# A nanobody against a cyanobacterial coiled coil: reading the interface

The surface this nanobody covered was made of two helical stretches of a coiled coil domain-containing protein from Cyanophyceae. It mixed aromatic and aliphatic side chains with amides and charged groups.

Target sequence: MMSTQTSMTSQIKQKSVEQKQAYEAKVKAQFEQLNAQIDELKAKAKQAKAEAAVKYESALEELYARRDATQLKLEELQQAGEDAWMELQSGFEKAWNELAQSFDNALKKLQ

Starting nanobody: EVQLVESGGGLVQAGGSLRLSCVASGILSIFPYYAWYRQPPGNERDWVATILFAAEYDADSVKGRFTVSRDNAKNTLYLQMNSLEPEDTATYYCWDFPSMIWGQGTLVTVSS

This is the structural model for those sequences.
């Protein structure tokens, strides 16, 4: 009885660890793609004319702040144990959604 | 190349409902982020709703009226729009972030 319950508890913890690792891997891949897109945006901003530069700088500053805040939330999720990480997931995803909106705002400034 | 194609727009009376579809062509990685945006005539596009891995989020202006969902087997994102108001008139786009893929849009016109 006790041994069986401990084994089931260990299997539940292993499944939660696997779910967290899979989520983290998918998010890391999205960050890599995002960082590539930011590099392209920076290159376009360097070629922008001076009259547009103030709008780009403000939009880029907001974008960097959102990326940094989102990275911090990912780090919090990564450091969380298997019992707590799902509670951090919605906060991370909210931050990711805000980052996407900031990216769209920056794109609109380059158009 | 991956493309997004919106459909389901049209003319509807205020208070009515529409369901928009966004079909992804090509192979997408697991859908970690899809969003609906809308662009009213003569205005910039605005965020409407987002679906991610764990949760969905709605803009305040549509909260309680619009619902985003997805069917991964069909590579399709949906936007269910209820209790439509004239202020909801816009071209609606779906967006795959961070791949930066946008659809061509589907026009929704809400008459009073």
């Amino acid at each position: 009885m006790m041994s069986t319950q401990t084994s089931m508890t260990s299997q539940i913890k292993q499944k939660s660890v696997e779910q967290k690792q899979a989520y983290e891997a998918k998010v890391k891949a999205q960050f890599e793609q995002l960082n590539a897109q930011i590099d392209e945006l920076k290159a376009k901003a360097k070629q922008a004319k001076a009259e547009a530069a103030v709008k780009y700088e403000s939009a880029l500053e907001e974008l960097y702040a959102r990326r940094d805040a989102t990275q911090l939330k990912l780090e919090e999720l990564q450091q969380a144990g298997e019992d707590a990480w799902m509670e951090l997931q919605s906060g991370f995803e909210k931050a990711w959604n805000e980052l996407a909106q900031s990216f769209d705002n920056a794109l609109k400034k380059l158009q | 190349e991956v493309q997004l194609v919106e459909s389901g727009g049209g003319l509807v009376q205020a208070g009515g409902s529409l369901r928009l579809s966004c079909v992804a062509s090509g192979i997408l990685s697991i859908f970690p982020y899809y969003a609906w945006y809308r662009q009213p005539p003569g205005n910039e596009r605005d965020w409407v709703a987002t679906i991610l891995f764990a949760a969905e989020y709605d803009a305040d202006s549509v909260k309680g009226r619009f619902t985003v969902s997805r069917d991964n087997a069909k590579n399709t994102l949906y936007l269910q729009m209820n209790s439509l108001e004239p202020e909801d008139t816009a071209t609606y786009y779906c967006w795959d972030f961070p791949s930066m893929i946008w659809g061509q849009g589907t026009l929704v016109t809400v008459s009073s």

All structures and outcomes here came from computation, and no affinity was measured. Numbering runs sequentially along each chain instead of following an antibody scheme. Substitutions are always in the binder, and each design was made from, and compared with, the current lead.

## CDR3 and the flanking loops

With P98Y, what happened to predicted binding was that it fell sharply. The binder's Pro98, in CDR3, had nestled against target Gln30, Gln33, Leu34 and Trp96, where the two helices met. The variant could not be placed reliably. Tyrosine may have been too bulky for that spot, or the loop may have needed proline's rigidity.

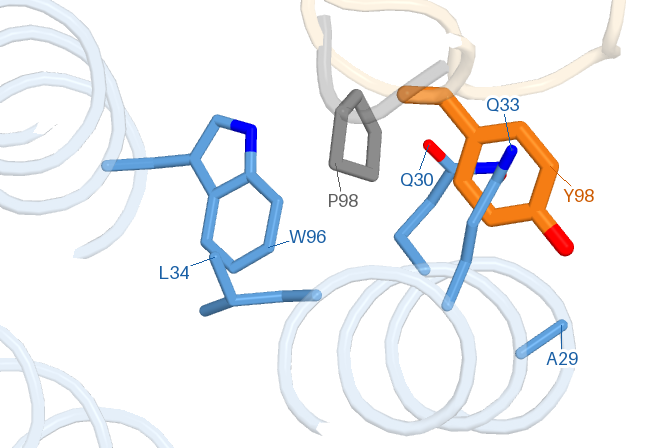
P98Y overlaid on the lead's pose near target Gln30, Gln33, Leu34 and Trp96, with the old side chain gray, the new one orange and target residues blue. Throughout, dashed lines are the polar contacts of just the one model drawn; some don't hold up in repeat predictions, and the text doesn't count them.

I30V/Y57R/S99Q was predicted to be very unfavorable for binding. In the lead, CDR1 Ile30 had touched target Lys26, CDR2 Tyr57 had lain against Glu93 and Lys94, and CDR3 Ser99 had only grazed Gln33. No dependable complex emerged. Arginine beside a target lysine could have been repulsive, but the three substitutions could not be separated.

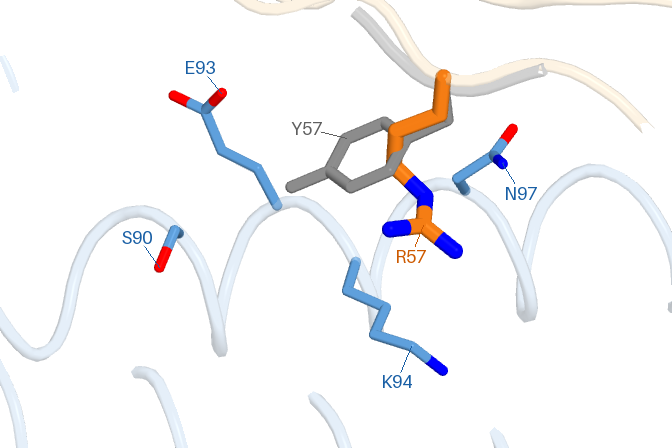
Y57R overlaid on the lead's pose, with target Ser90, Glu93, Lys94 and Asn97.

It seemed that P32D/F97A/M100N, placed in the current lead, was highly unfavorable to modelled binding. The binder's Pro32 had made no lasting contact, but Phe97 had sat among target Leu34, Trp96, Ala100 and Phe103, and Met100 had reached Gln37 and Phe103. The variant's placement was uncertain. Removing a ring from such a hydrophobic patch was a plausible cause, though it was not isolated here.

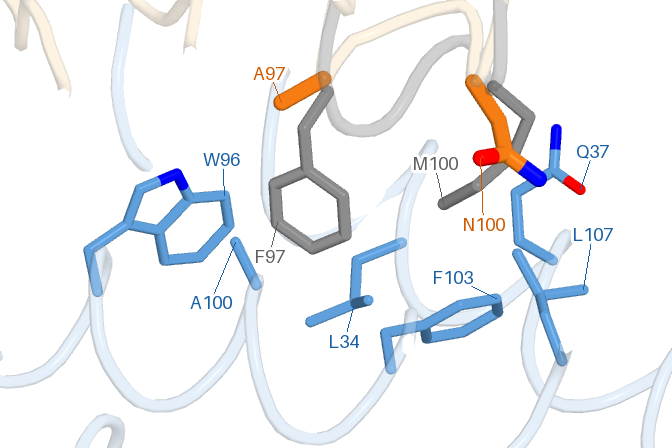
F97A and M100N overlaid on the lead's pose, with target Leu34, Gln37, Trp96, Ala100 and Phe103.

In the W95Y variant, the predicted interaction with the target was greatly weakened. Trp95, at the base of CDR3, had covered target Ala100 and Asp104, and the tyrosine version found no convincing binding mode. Alanine leaves room for a broad ring to lie close to a helix, so the size and shape of the indole probably mattered.

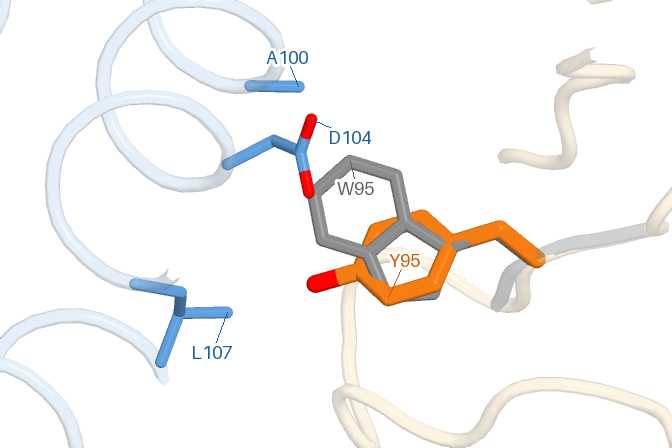
W95Y overlaid on the lead's pose, with target Ala100, Asp104 and Leu107.

## CDR2 and the region around target Glu93

Following Y57K, the modelled complex was much less stable. The binder's Tyr57 had rested on target Glu93 and Lys94, whereas the lysine only brushed Gln101, and the whole nanobody shifted. No salt bridge to Glu93 formed. A flexible, charged chain was apparently a poor replacement for a flat ring.

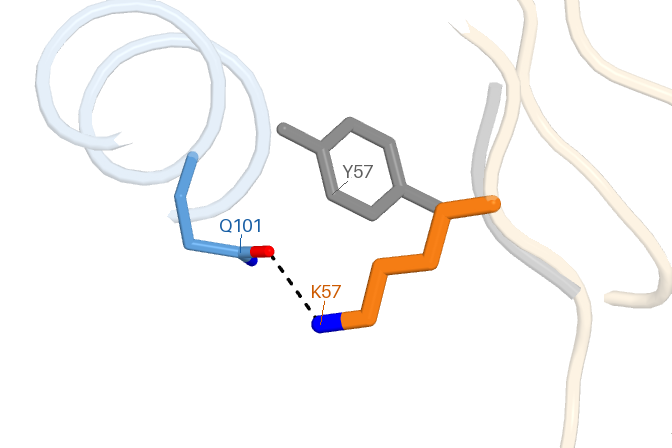
Y57K near target Gln101, with the previous binder overlaid on the new pose.

With A55S, predicted binding went up, and this design became the current lead. The binder's Ala55 had hardly reached target Glu93, but serine sat against it and made both side-chain and backbone hydrogen bonds. A small hydroxyl suits a carboxylate, and it may have steadied the wider interface: binder Tyr57 gained contact with target Asn97, Trp95 with Phe103, and Phe97 with Leu99.

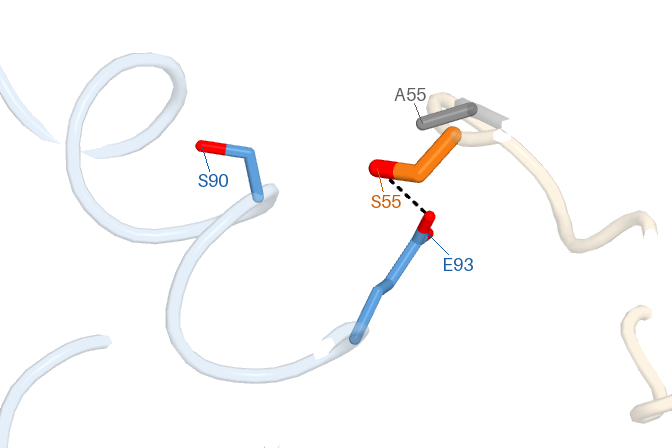
A55S beside target Ser90 and Glu93.

T50Q/F53L was computed to be strongly unfavorable for binding. In CDR2, Thr50 had hydrogen-bonded to target Asn97, while Phe53 had touched Tyr23 and bonded to Glu93 through the backbone. The variant had no trustworthy pose. Glutamine may have been too long for the close approach to Asn97, or leucine may have missed the aromatic pairing with Tyr23.

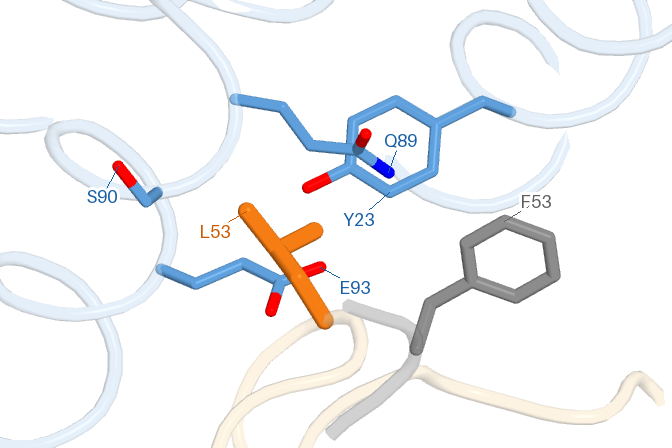
F53L overlaid on the lead's pose, with target Tyr23, Gln89, Ser90 and Glu93.

Placed in the current lead, Y57H appeared very unfavorable to predicted binding. By now the binder's Tyr57 was hydrogen-bonding to the backbone of target Ser90 and Lys94 and leaning on Lys94 and Asn97. Histidine merely skimmed Asn97 and Gln101. Binder Ala54 and Ser55 lost their backbone bonds to Glu93, and Ala54 left Gln89. The shorter ring presumably lacked tyrosine's reach.

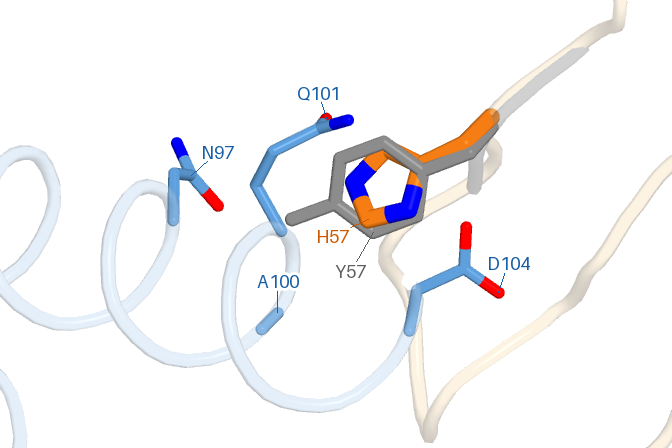
Y57H near target Asn97 and Gln101, with the previous binder overlaid on the new pose.

## CDR1 and CDR2 around target Trp96 and Asn97

In the Y33F variant, the modelled interaction was essentially preserved, and the lead was unchanged. Tyr33 of CDR1 had spanned target Trp96, Asn97 and Ala100, while phenylalanine kept only Trp96. Binder Phe31 gained target Gln30 and Pro98 gained Trp96, but Phe97 lost Leu99. The hydroxyl therefore looked dispensable with the ring still in place.

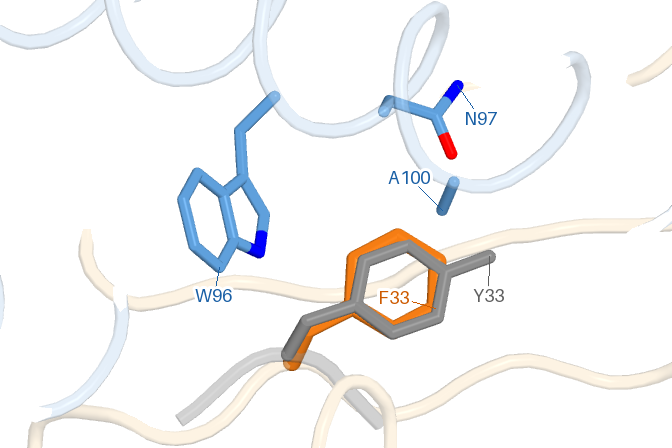
Y33F with target Trp96, Asn97 and Ala100.

Following F31I/T50S, the complex was predicted to be about equally stable, so neither substitution was adopted at this point. In CDR1, isoleucine kept Phe31's contacts with target Tyr23 and Lys26 and added Val27. Ser50 gave up threonine's packing against Asn97 but retained the hydrogen bond, suggesting that the hydroxyl mattered more than the methyl. Contact with Glu93 was gained by binder Tyr57 and reduced at Ser55.

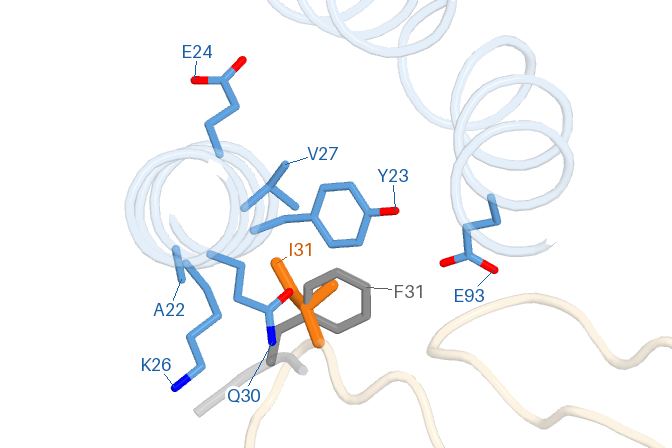
F31I with target Tyr23, Lys26, Val27 and Gln30.

With Y33I/L52Q/S55T, computed binding dropped steeply. The binder's Tyr33 had covered target Trp96, Asn97 and Ala100, Leu52 had met Glu93 and Trp96, and Ser55 had bonded to Glu93. The new arrangement was too uncertain to interpret. Losing a ring and adding an amide beside Trp96 could both have hurt, as could branching at position 55.

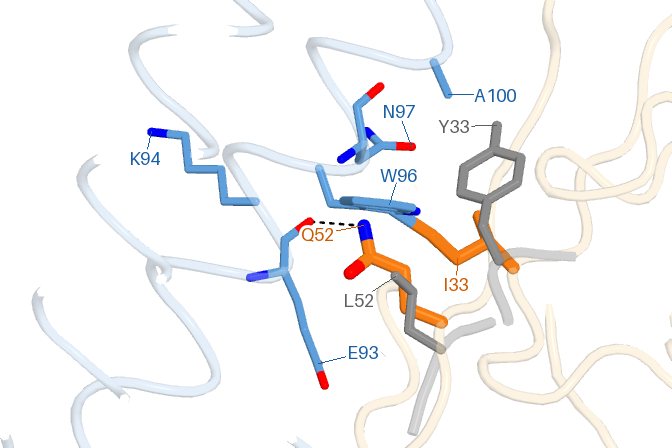
Y33I and L52Q with target Glu93, Trp96, Asn97 and Ala100.

Y57D was predicted to be highly unfavorable for binding. Aspartate lost tyrosine's bonds to the backbone of target Ser90 and Lys94 and made only glancing contact with Asn97. Binder Ser55 loosened from Glu93 and Trp95 left Phe103, although Phe31 gained Gln30. Since positive, negative and imidazole side chains had all fared badly, position 57 seemed to depend on tyrosine's shape and hydroxyl more than on charge.

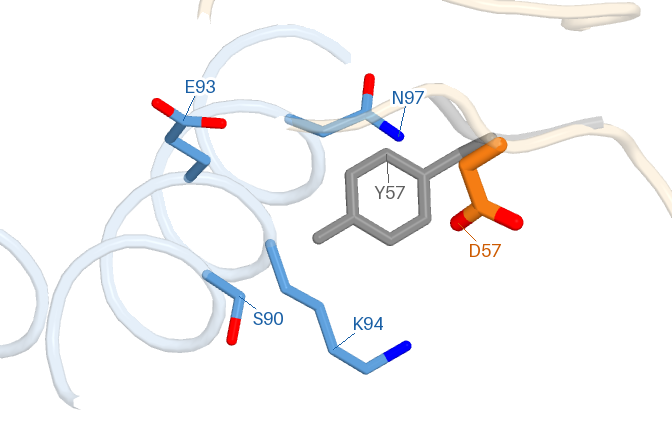
Y57D with target Ser90, Glu93, Lys94 and Asn97.

## The loops along the target's aromatic residues

It seemed that T50S/L52F/M100N, added to the current lead, was favorable to predicted binding, and all three were carried forward. The binder's Ser50 kept the bond to target Asn97. Phe52 retained leucine's contacts with Glu93 and Trp96 and also reached Phe92. Asn100 touched only Phe103, where methionine had also met Gln37, Glu40 and Leu107.

Elsewhere, binder Phe53 gained target Val27 and Glu93, and Pro98 gained Trp96. Ala54 left Gln89, and both it and Ser55 lost their backbone bonds to Glu93. The added aromatic packing was an attractive explanation, but no design tested L52F alone. This result also made M100N a less likely culprit in P32D/F97A/M100N.

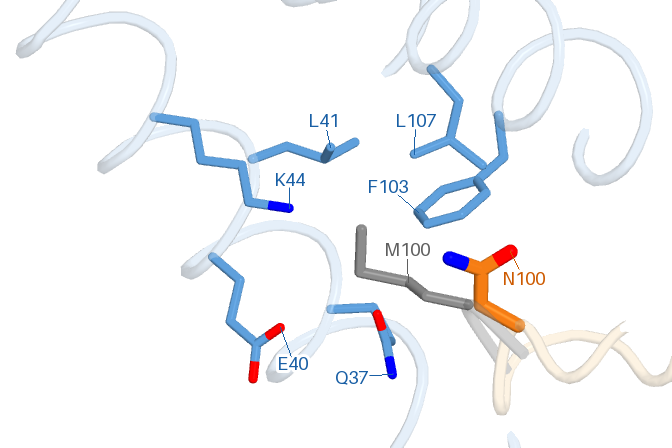
M100N with target Gln37, Glu40, Phe103 and Leu107.

In the F53W/F97W/S99E variant, the modelled interaction was weakened. The binder's Phe53 had touched target Tyr23, Lys26, Val27 and Glu93, but tryptophan kept only Tyr23. Trp97 retained all of phenylalanine's partners, and Glu99 traded serine's backbone bond to Gln37 for a hydrogen bond to Gln33. Binder Ser29 and Phe31 gained contacts around target Lys26, while Pro32 left Gln30 and Asn100 left Phe103. A poorer fit at position 53 may have contributed, though the cost could not be assigned.

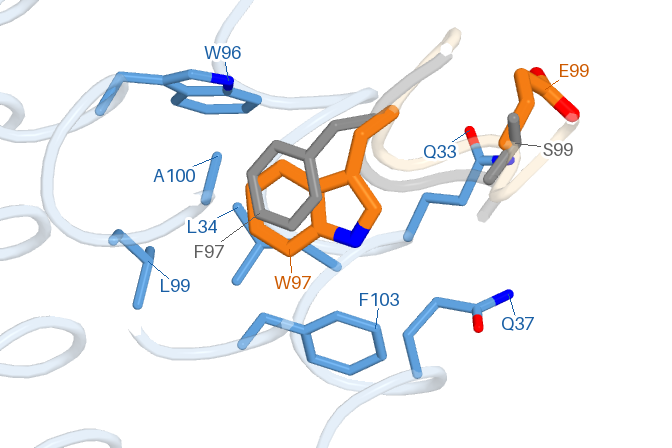
F97W and S99E with target Gln33, Leu34, Gln37, Trp96 and Phe103.

Following W95M/F97A/N100L, the predicted complex was far less stable. The binder's Trp95 had lain over target Ala100, Phe103 and Asp104, Phe97 had filled the neighboring hydrophobic patch, and Asn100 had touched Phe103. No credible docking remained. With two CDR3 rings gone at once, leucine at position 100 probably could not make up the lost surface.

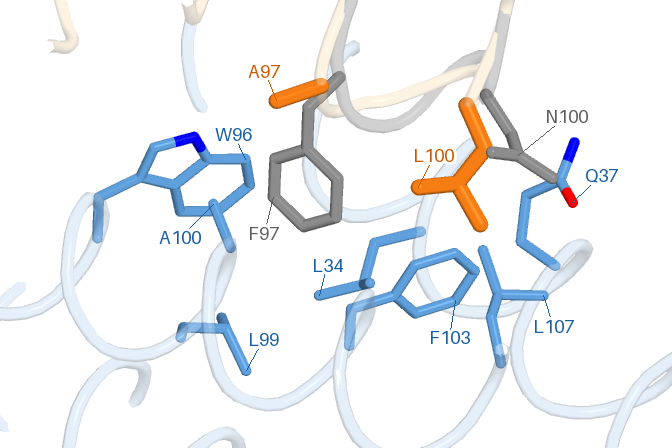
F97A and N100L overlaid on the lead's pose, with target Leu34, Trp96, Leu99, Phe103 and Leu107.

## Where the two target helices meet

With P32T/Y34K, what happened to predicted binding was that it rose, and this CDR1 pair joined the lead. Thr32 touched target Gln30 just as proline had, and neither tyrosine nor lysine at position 34 made steady contact. Binder Phe31, however, gained contact with Lys26 and a backbone hydrogen bond to Gln30. The benefit may have been indirect, through a change in loop shape, and neither substitution could be credited alone.

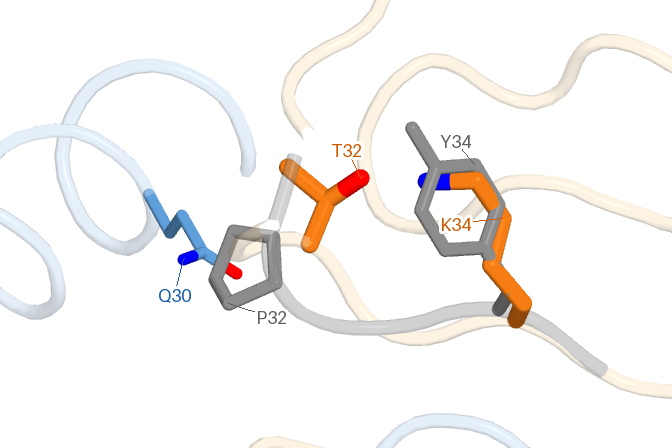
P32T and Y34K with target Gln30.

F97V was computed to be very unfavorable for binding. Valine kept target Leu34 and Ala100 but lost the ring's contacts with Trp96, Leu99 and Phe103. Binder Trp95 slid from Ala100 toward Leu107, Pro98 left Leu34, and Phe53 lost packing against Glu93. New backbone bonds from binder Tyr33 to Gln30 and Ser55 to Glu93 did not compensate. As both F97A designs had suggested, this patch seemed to need a large side chain.

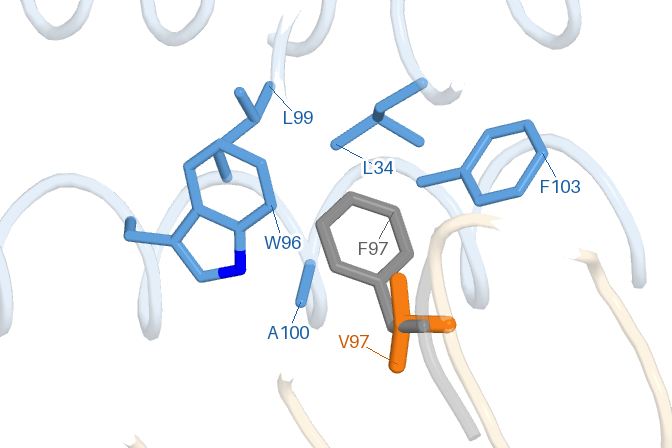
F97V with target Leu34, Trp96, Leu99, Ala100 and Phe103.

## The overall interface

The best design carried P32T/Y34K/T50S/L52F/A55S/M100N. It was predicted to bind far better than the starting nanobody, with a confidently modelled interface.

Its sequence: EVQLVESGGGLVQAGGSLRLSCVASGILSIFTYKAWYRQPPGNERDWVASIFFASEYDADSVKGRFTVSRDNAKNTLYLQMNSLEPEDTATYYCWDFPSNIWGQGTLVTVSS

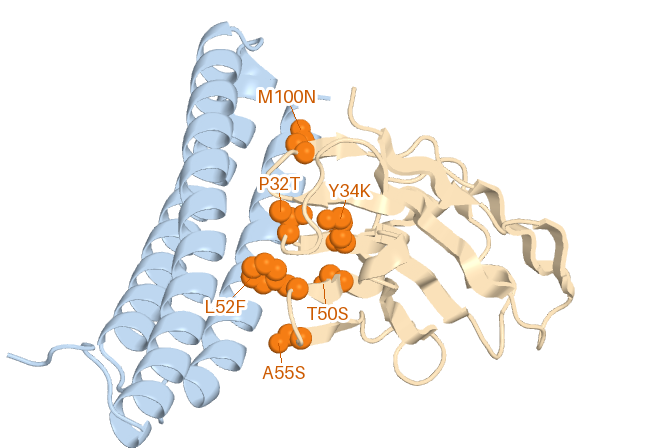
The whole final complex, with the target pale blue, the binder pale orange and the side chains that differ from the start as orange spheres.

The predictions favored an aromatic core in CDR3. Binder Phe97 filled the patch formed by target Leu34, Trp96, Leu99, Ala100 and Phe103, with Trp95 over Ala100, Phe103 and Asp104 and a compact Pro98 alongside. Tyr33 covered target Trp96, and phenylalanine served about as well.

In CDR2, they favored Tyr57 against target Lys94 and Asn97, with small hydroxyl side chains nearby: serine at 55 for Glu93, and serine or threonine at 50 for Asn97. Phe52 and Phe53 extended the packing to target Phe92, Tyr23 and Val27, although neither was tested alone. Framework Arg45 formed a salt bridge with target Asp104, but was never varied.

Binder positions 31, 32, 34 and 100 accepted changes in at least some combinations. What the predictions argued against was shrinking the rings at 95 or 97, putting a bulky ring at 98, or replacing Tyr57 with a charged residue or histidine.